Mutations in an antibody Fv against a Peptoniphilaceae cupin domain

The target is a cupin domain from Peptoniphilaceae: MKYSVKDTSAKAHNIYESDNQVVTHLNLKAGESIPSHNSDMSVVVVIYEGEIIFTEENKDYTIKAGDIITLKPNLSHSLKALEDSKLMVIKSDLK

The starting Fv, numbered sequentially along each chain: VH: QVQLVQSEAEVKKPGSSVKVSCKASGGFSRNSIISWVRQAPGQGLEWMGGIKPIRGTTNYAQKFQGRVTITADKSTSTAYMELSSLRSEDTAVYYCARGTDFLFSPGSTGLDYWGQGTLVTVSS VL: DIQMTQSPSSLSASVGDRVTITCRASQSVIFGLNWYQQKPGKAPKLLIYADDALQSGVPSRFSGSGSGTDFTLTISSLQPEDFATYYCQQSLELPYTFGQGTKVEIK

All structures and binding changes here are computational predictions, and none has been confirmed by measurement.

The first variant combines VH Ser29→Ala, Asn31→Asp and Arg98→Leu with VL Ile30→Leu. VH Asn31 hydrogen-bonds to the backbone of target Ser18 and Gln21 and rests on Val22, while the other three residues only graze the target. When these mutations enter the starting design, which is the initial baseline, predicted binding weakens. No reliable bound structure emerges, so the cause cannot be assigned. One possibility is that VH Asp31 is repelled by target Glu17 and Asp19.

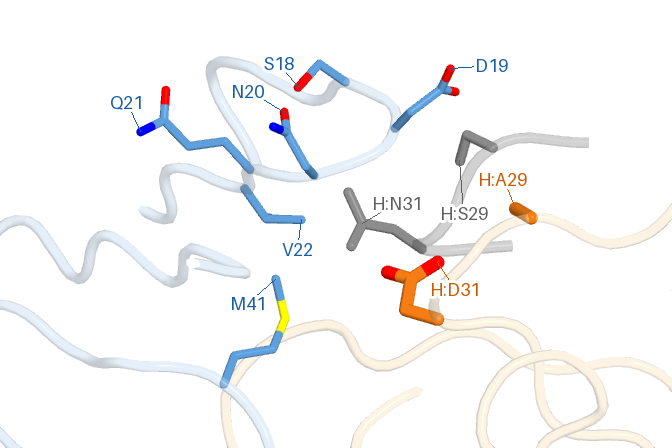
VH Asn31→Asp and Ser29→Ala near target Ser18, Asp19, Gln21 and Val22, with old side chains in gray, new ones in orange and target residues in blue. Here and below, any dashes link polar atoms that lie close in one sampled model; some don't hold up in repeat predictions, and the text doesn't count them.

VL Phe31→Tyr adds a hydroxyl to a CDR-L1 ring that lies against target Lys11, Ala12, Leu28 and Ile34. The variant's predicted binding parallels the baseline. The tyrosine keeps these contacts except Leu28, and VH Phe102 gains a backbone hydrogen bond with target Lys91. The site seems to accept either ring, and the phenylalanine stays.

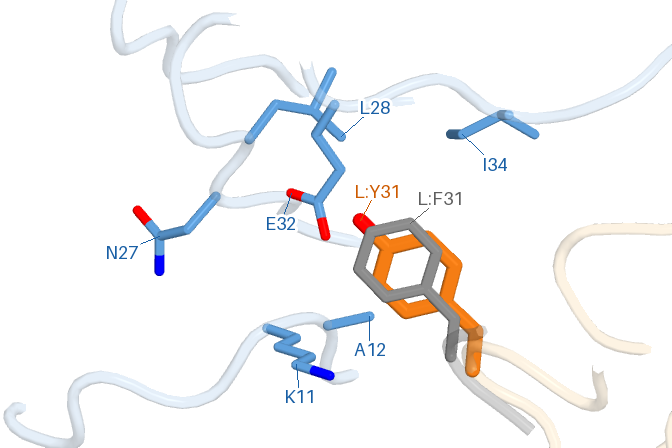
VL Phe31→Tyr beside target Lys11, Ala12, Leu28 and Ile34.

VH Leu103→Trp enlarges a CDR-H3 residue that contacts target Leu26 and makes a backbone hydrogen bond with Lys91. Modeled binding remains comparable. The indole spreads across target Thr24, Leu26, Ile34, His37 and Val89, but the hydrogen bond to Lys91 now comes from VH Phe102, and VH Phe104 loses target Ile34. The larger ring may partly take over its neighbor's surface, leaving little net gain. Leucine is retained.

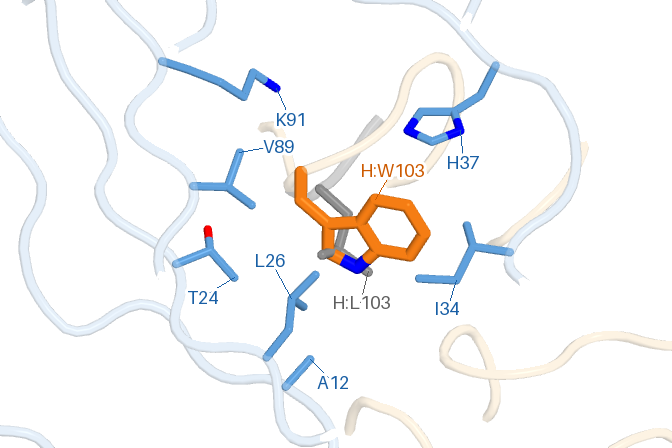
VH Leu103→Trp among target Thr24, Leu26, Ile34, His37 and Val89.

VH Thr100→Tyr replaces a small CDR-H3 residue that sits against target Glu17 and hydrogen-bonds to it. When it is modeled, the stability of the complex is essentially unaffected. The tyrosine only brushes Glu17, and VH Asp101 loses its salt bridge with target Lys91. Neither polar contact appears decisive, and the mutation is not kept.

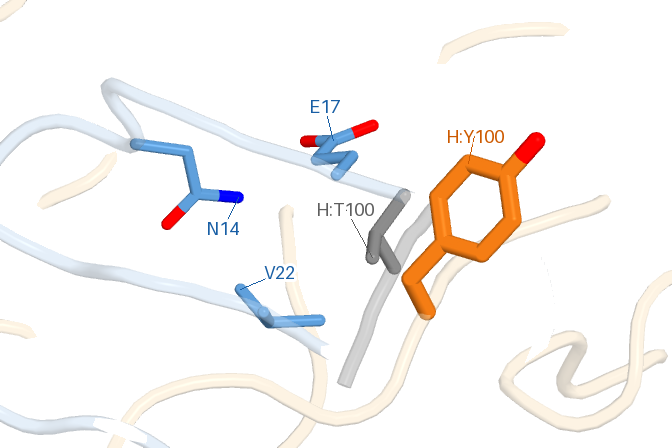
VH Thr100→Tyr near target Asn14, Glu17 and Val22.

VH Arg55→Lys shortens a basic CDR-H2 residue that leans on target Met41 and forms a salt bridge with Asp93. The predicted result is no change in binding. The lysine pairs with target Asp40 instead, so it reaches a different part of the same acidic region. The baseline keeps its arginine.

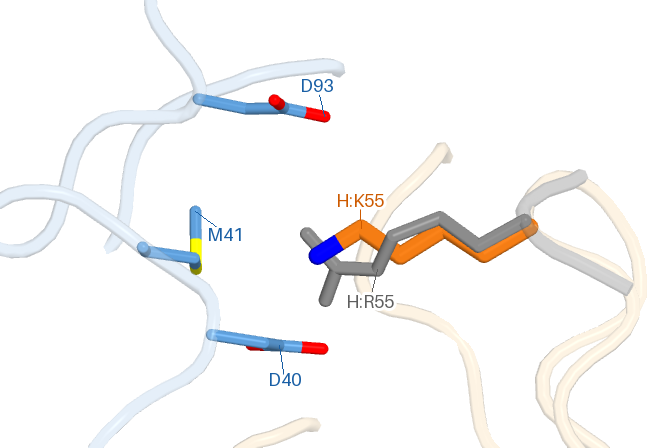
VH Arg55→Lys near target Asp40, Met41 and Asp93.

VH Arg98→Ser trims a residue at the base of CDR-H3 that has only slight contact with target Glu17. With this mutation in the baseline, predicted binding is left essentially unchanged. The serine has no lasting contact with the target. Elsewhere, VH Phe104 and VL Ile30 gain packing, while VH Arg30 loses a backbone hydrogen bond and VH Thr100 loses packing. These shifts may offset one another, and arginine remains.

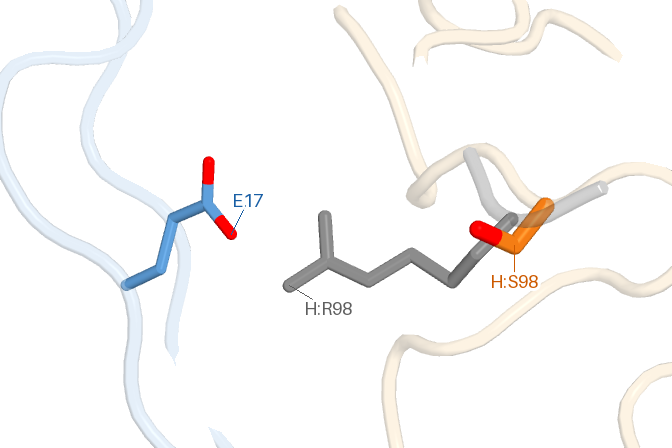
VH Arg98→Ser near target Glu17.

Another variant joins VH Arg98→Thr and Leu103→Arg with VL Phe31→Trp and Tyr49→His. VH Arg98 grazes target Glu17, and VH Leu103 contacts Leu26 and Lys91. VL Phe31 covers the patch around target Leu28 and Ile34, and the framework residue VL Tyr49 lies on target His13. The variant is predicted to underperform the baseline in binding and is dropped. The model cannot place it reliably on the target, and no single mutation can be blamed. Arginine at VH 103 is a plausible liability, since it would bring positive charge to a largely nonpolar surface near target Lys91.

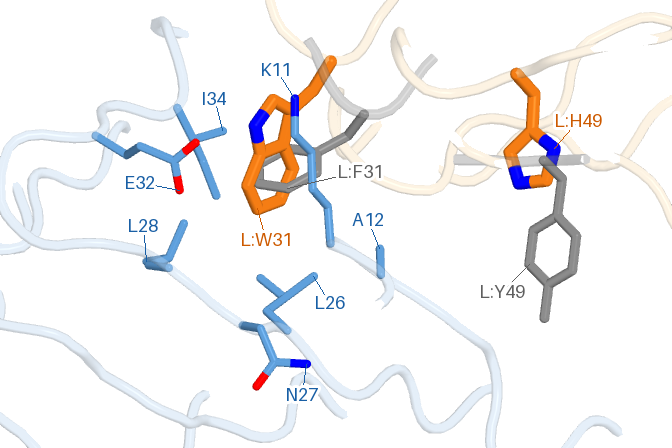
VL Phe31→Trp and Tyr49→His, with target Lys11, Ala12, Leu28 and Ile34.

VH Arg55→Glu reverses the charge of the residue that touches target Met41 and pairs with Asp93. Computed binding stays comparable. The glutamate sits near the like charge of target Asp40, and VL Phe31 loses target Leu28, but VH Phe102 and VL Tyr49 gain hydrogen bonds. Since arginine, lysine and glutamate all fare alike, charge here probably matters little, perhaps because water screens it. Arginine stays.

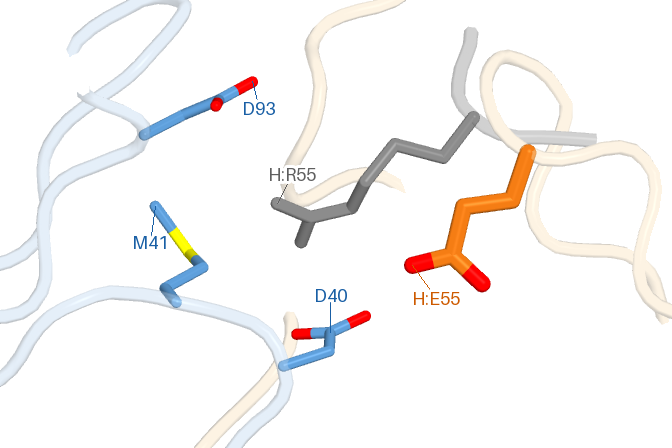
VH Arg55→Glu beside target Asp40, Met41 and Asp93.

VH Ser29→Leu puts a larger, nonpolar side chain on a CDR-H1 position that skims target Ser18 and Asp19. In the model, the complex is about as stable as before. The leucine makes only a glancing contact with Asp19, while VH Asn31 loses its bond to target Gln21 and VH Asp101 its salt bridge to target Lys91. There seems to be little here for a hydrophobic group to bury against, and serine is retained.

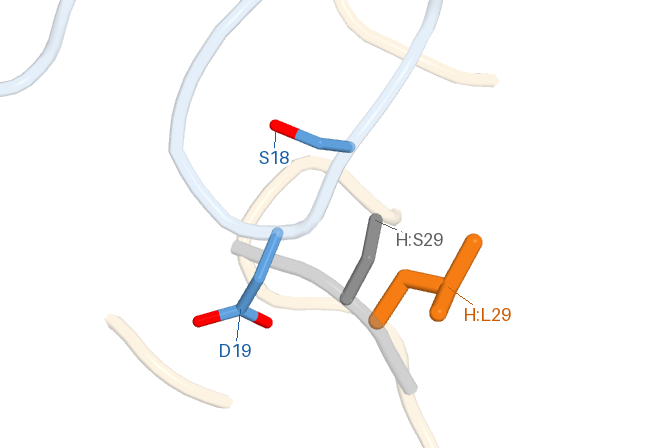
VH Ser29→Leu near target Ser18 and Asp19.

VH Arg30→Ser removes a long CDR-H1 side chain that forms a salt bridge with target Asp93, at a position that also packs and hydrogen-bonds against Asp19. The prediction is a gain in binding, and this variant becomes the baseline. The serine keeps the backbone-to-backbone bond with Asp19 and now nestles against Asp93, hydrogen-bonding to it. A short side chain may reach this carboxylate at less cost than a flexible arginine, which must be immobilized to make its salt bridge.

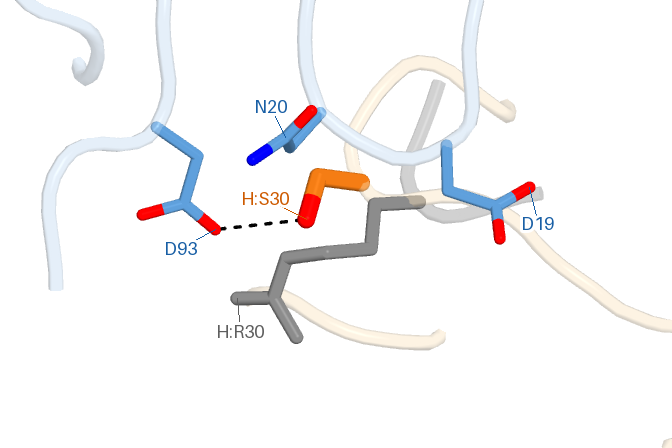
VH Arg30→Ser with target Asp19, Asn20 and Asp93.

VH Asn31→Val changes the adjacent residue, which in the starting design hydrogen-bonds to the backbone of target Ser18 and Gln21 and touches Val22. When it is introduced into the baseline, predicted binding improves, and the valine is carried forward. It packs among target Glu17, Asn20, Gln21, Val22 and Met41. A compact nonpolar group probably fills this niche better than an amide, whose hydrogen bonds largely replace ones it already has with water.

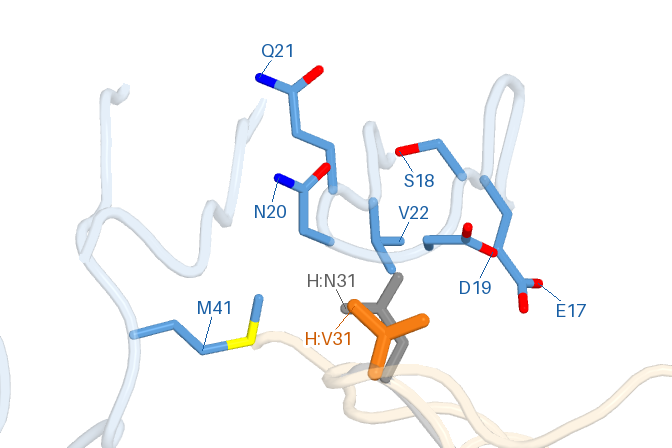
VH Asn31→Val among target Glu17, Asn20, Gln21, Val22 and Met41.

VL Ala50→Val enlarges a CDR-L2 residue that rests on target Ala12. In predicted binding, the variant falls short of the baseline, so alanine stays. Despite its size, the valine makes only faint contact with Ala12, and VH Val31 loses its packing on target Glu17. The branched side chain may be too bulky for this close approach and nudge the Fv out of position.

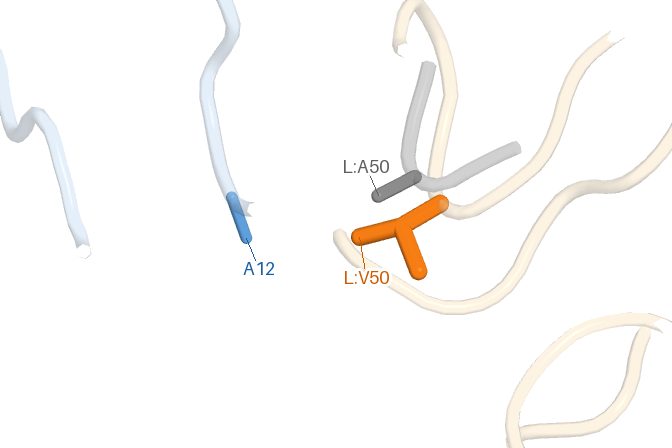
VL Ala50→Val opposite target Ala12.

VH Ser105→Asp is paired with VL Ile30→Thr. In the baseline, the CDR-H3 serine touches target Ser39 and the CDR-L1 isoleucine touches target Glu32. Modeled binding improves, and both mutations join the baseline. VH Asp105 forms a salt bridge with target Lys91, packs on Asn38 and Ser39, and hydrogen-bonds to the backbone of Asn38 and Asp40. VL Thr30 only grazes target Lys11, and VL Phe31 loses target Ala12. The aspartate's network may outweigh its closeness to the negative charge of Asp40, although neither mutation is tested alone.

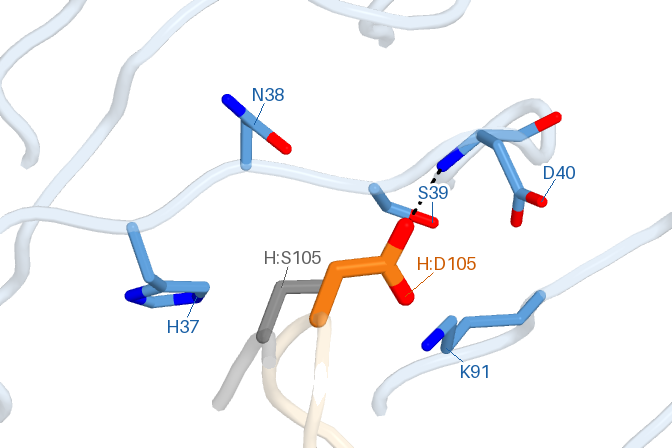
VH Ser105→Asp near target Asn38, Ser39, Asp40 and Lys91.

VH Phe102→Gly removes a CDR-H3 ring that lies on target Asn14 and Thr24, at a position whose backbone bonds to Lys91. The modeled complex shows little change in stability, and the baseline is kept. Glycine preserves the backbone bond. VL Phe31 trades target Leu28 for Ala12, VL Ala53 reaches target His13, and VH Thr100 loses its hydrogen bond to target Glu17. The ring appears dispensable, possibly because the Fv resettles without it.

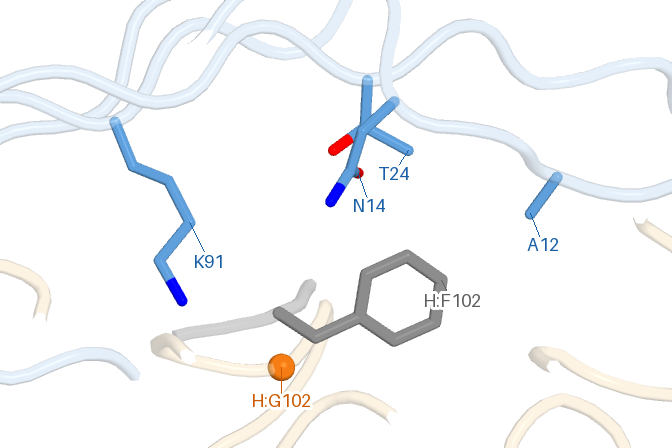
VH Phe102→Gly with target Asn14, Thr24 and Lys91.

A further variant combines VH Asp101→Tyr and Phe102→Gly with VL Phe31→Tyr and Ser91→Asp. VH Asp101 touches target Met41 and pairs with Lys91, but sits near the like charge of Asp40. VH Phe102 covers target Asn14 and Thr24, VL Phe31 contacts target Lys11, Leu28 and Ile34, and VL Ser91 has no persistent target contact. The prediction is a gain in binding, and all four mutations are kept.

VH Tyr101 packs on target Val22, Asp40, Met41 and Lys91, hydrogen-bonds to Asp40, and makes a backbone bond with Asn14. VH Gly102 keeps its bond to target Lys91, VL Tyr31 holds target Lys11 and Ile34, and VL Asp91 still makes no steady contact. VH Leu103 and Phe104 gain packing, while hydrogen bonds shift or disappear at VH Ser30, Thr100 and Asp105. Tyr101 plausibly replaces charge repulsion with packing while Asp105 continues to pair with Lys91, and Gly102 may give it room. The glycine and VL Tyr31 were each neutral alone, but no variant isolates Tyr101, so the gain belongs to the combination.

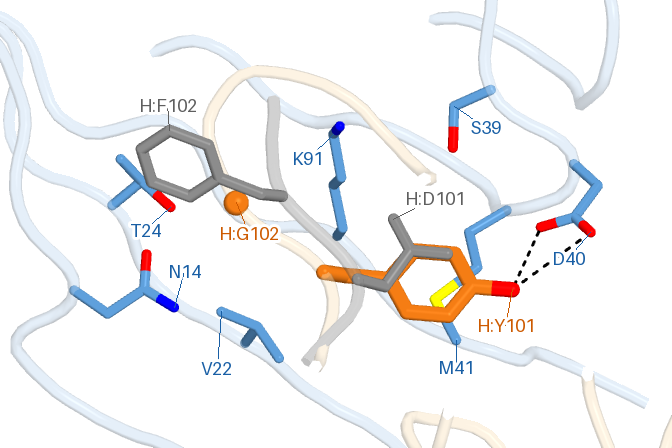
VH Asp101→Tyr and Phe102→Gly near target Asn14, Val22, Asp40, Met41 and Lys91.

This variant is the best overall, with a confidently modeled interface and far better predicted binding than the start. It carries VH Ser30, Val31, Tyr101, Gly102 and Asp105, and VL Thr30, Tyr31 and Asp91.

Its sequence is: VH: QVQLVQSEAEVKKPGSSVKVSCKASGGFSSVSIISWVRQAPGQGLEWMGGIKPIRGTTNYAQKFQGRVTITADKSTSTAYMELSSLRSEDTAVYYCARGTYGLFDPGSTGLDYWGQGTLVTVSS VL: DIQMTQSPSSLSASVGDRVTITCRASQSVTYGLNWYQQKPGKAPKLLIYADDALQSGVPSRFSGSGSGTDFTLTISSLQPEDFATYYCQQDLELPYTFGQGTKVEIK

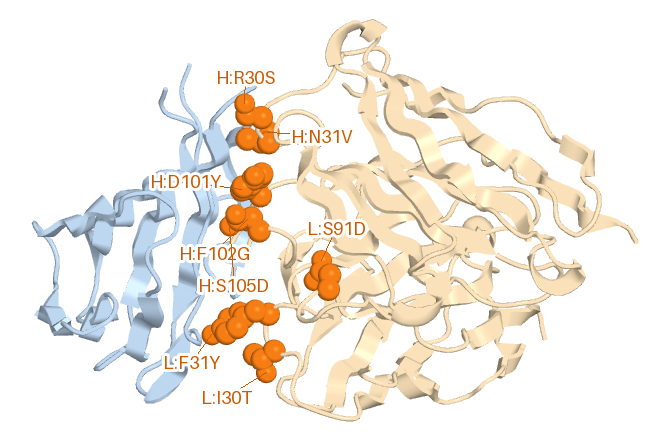
The final complex, with the target in pale blue, the Fv in pale orange and side chains that differ from the start as orange spheres.

The predictions favor an interface carried by CDR-H1 and CDR-H3. The clearest preferences are a short hydrogen-bonding residue at VH 30, facing target Asp93, and a compact nonpolar one at VH 31, against target Val22 and Met41. Within combinations, they favor tyrosine at VH 101 beside glycine at VH 102, and aspartate at VH 105 to meet target Lys91. Hydrophobic residues at VH 103 and 104 cover target Leu26, Ile34 and His37. On VL, Phe or Tyr at 31 and the aspartates at 51 and 52 gather around target Lys11, and Tyr49 rests on target His13.

The predictions disfavor enlarging VL Ala50 to valine. Aspartate at VH 31 and arginine at VH 103 also merit caution, though each appears only within a combination that fares worse. Extra bulk at VH 29, 100 or 103 and changes at VH 55 bring no predicted benefit.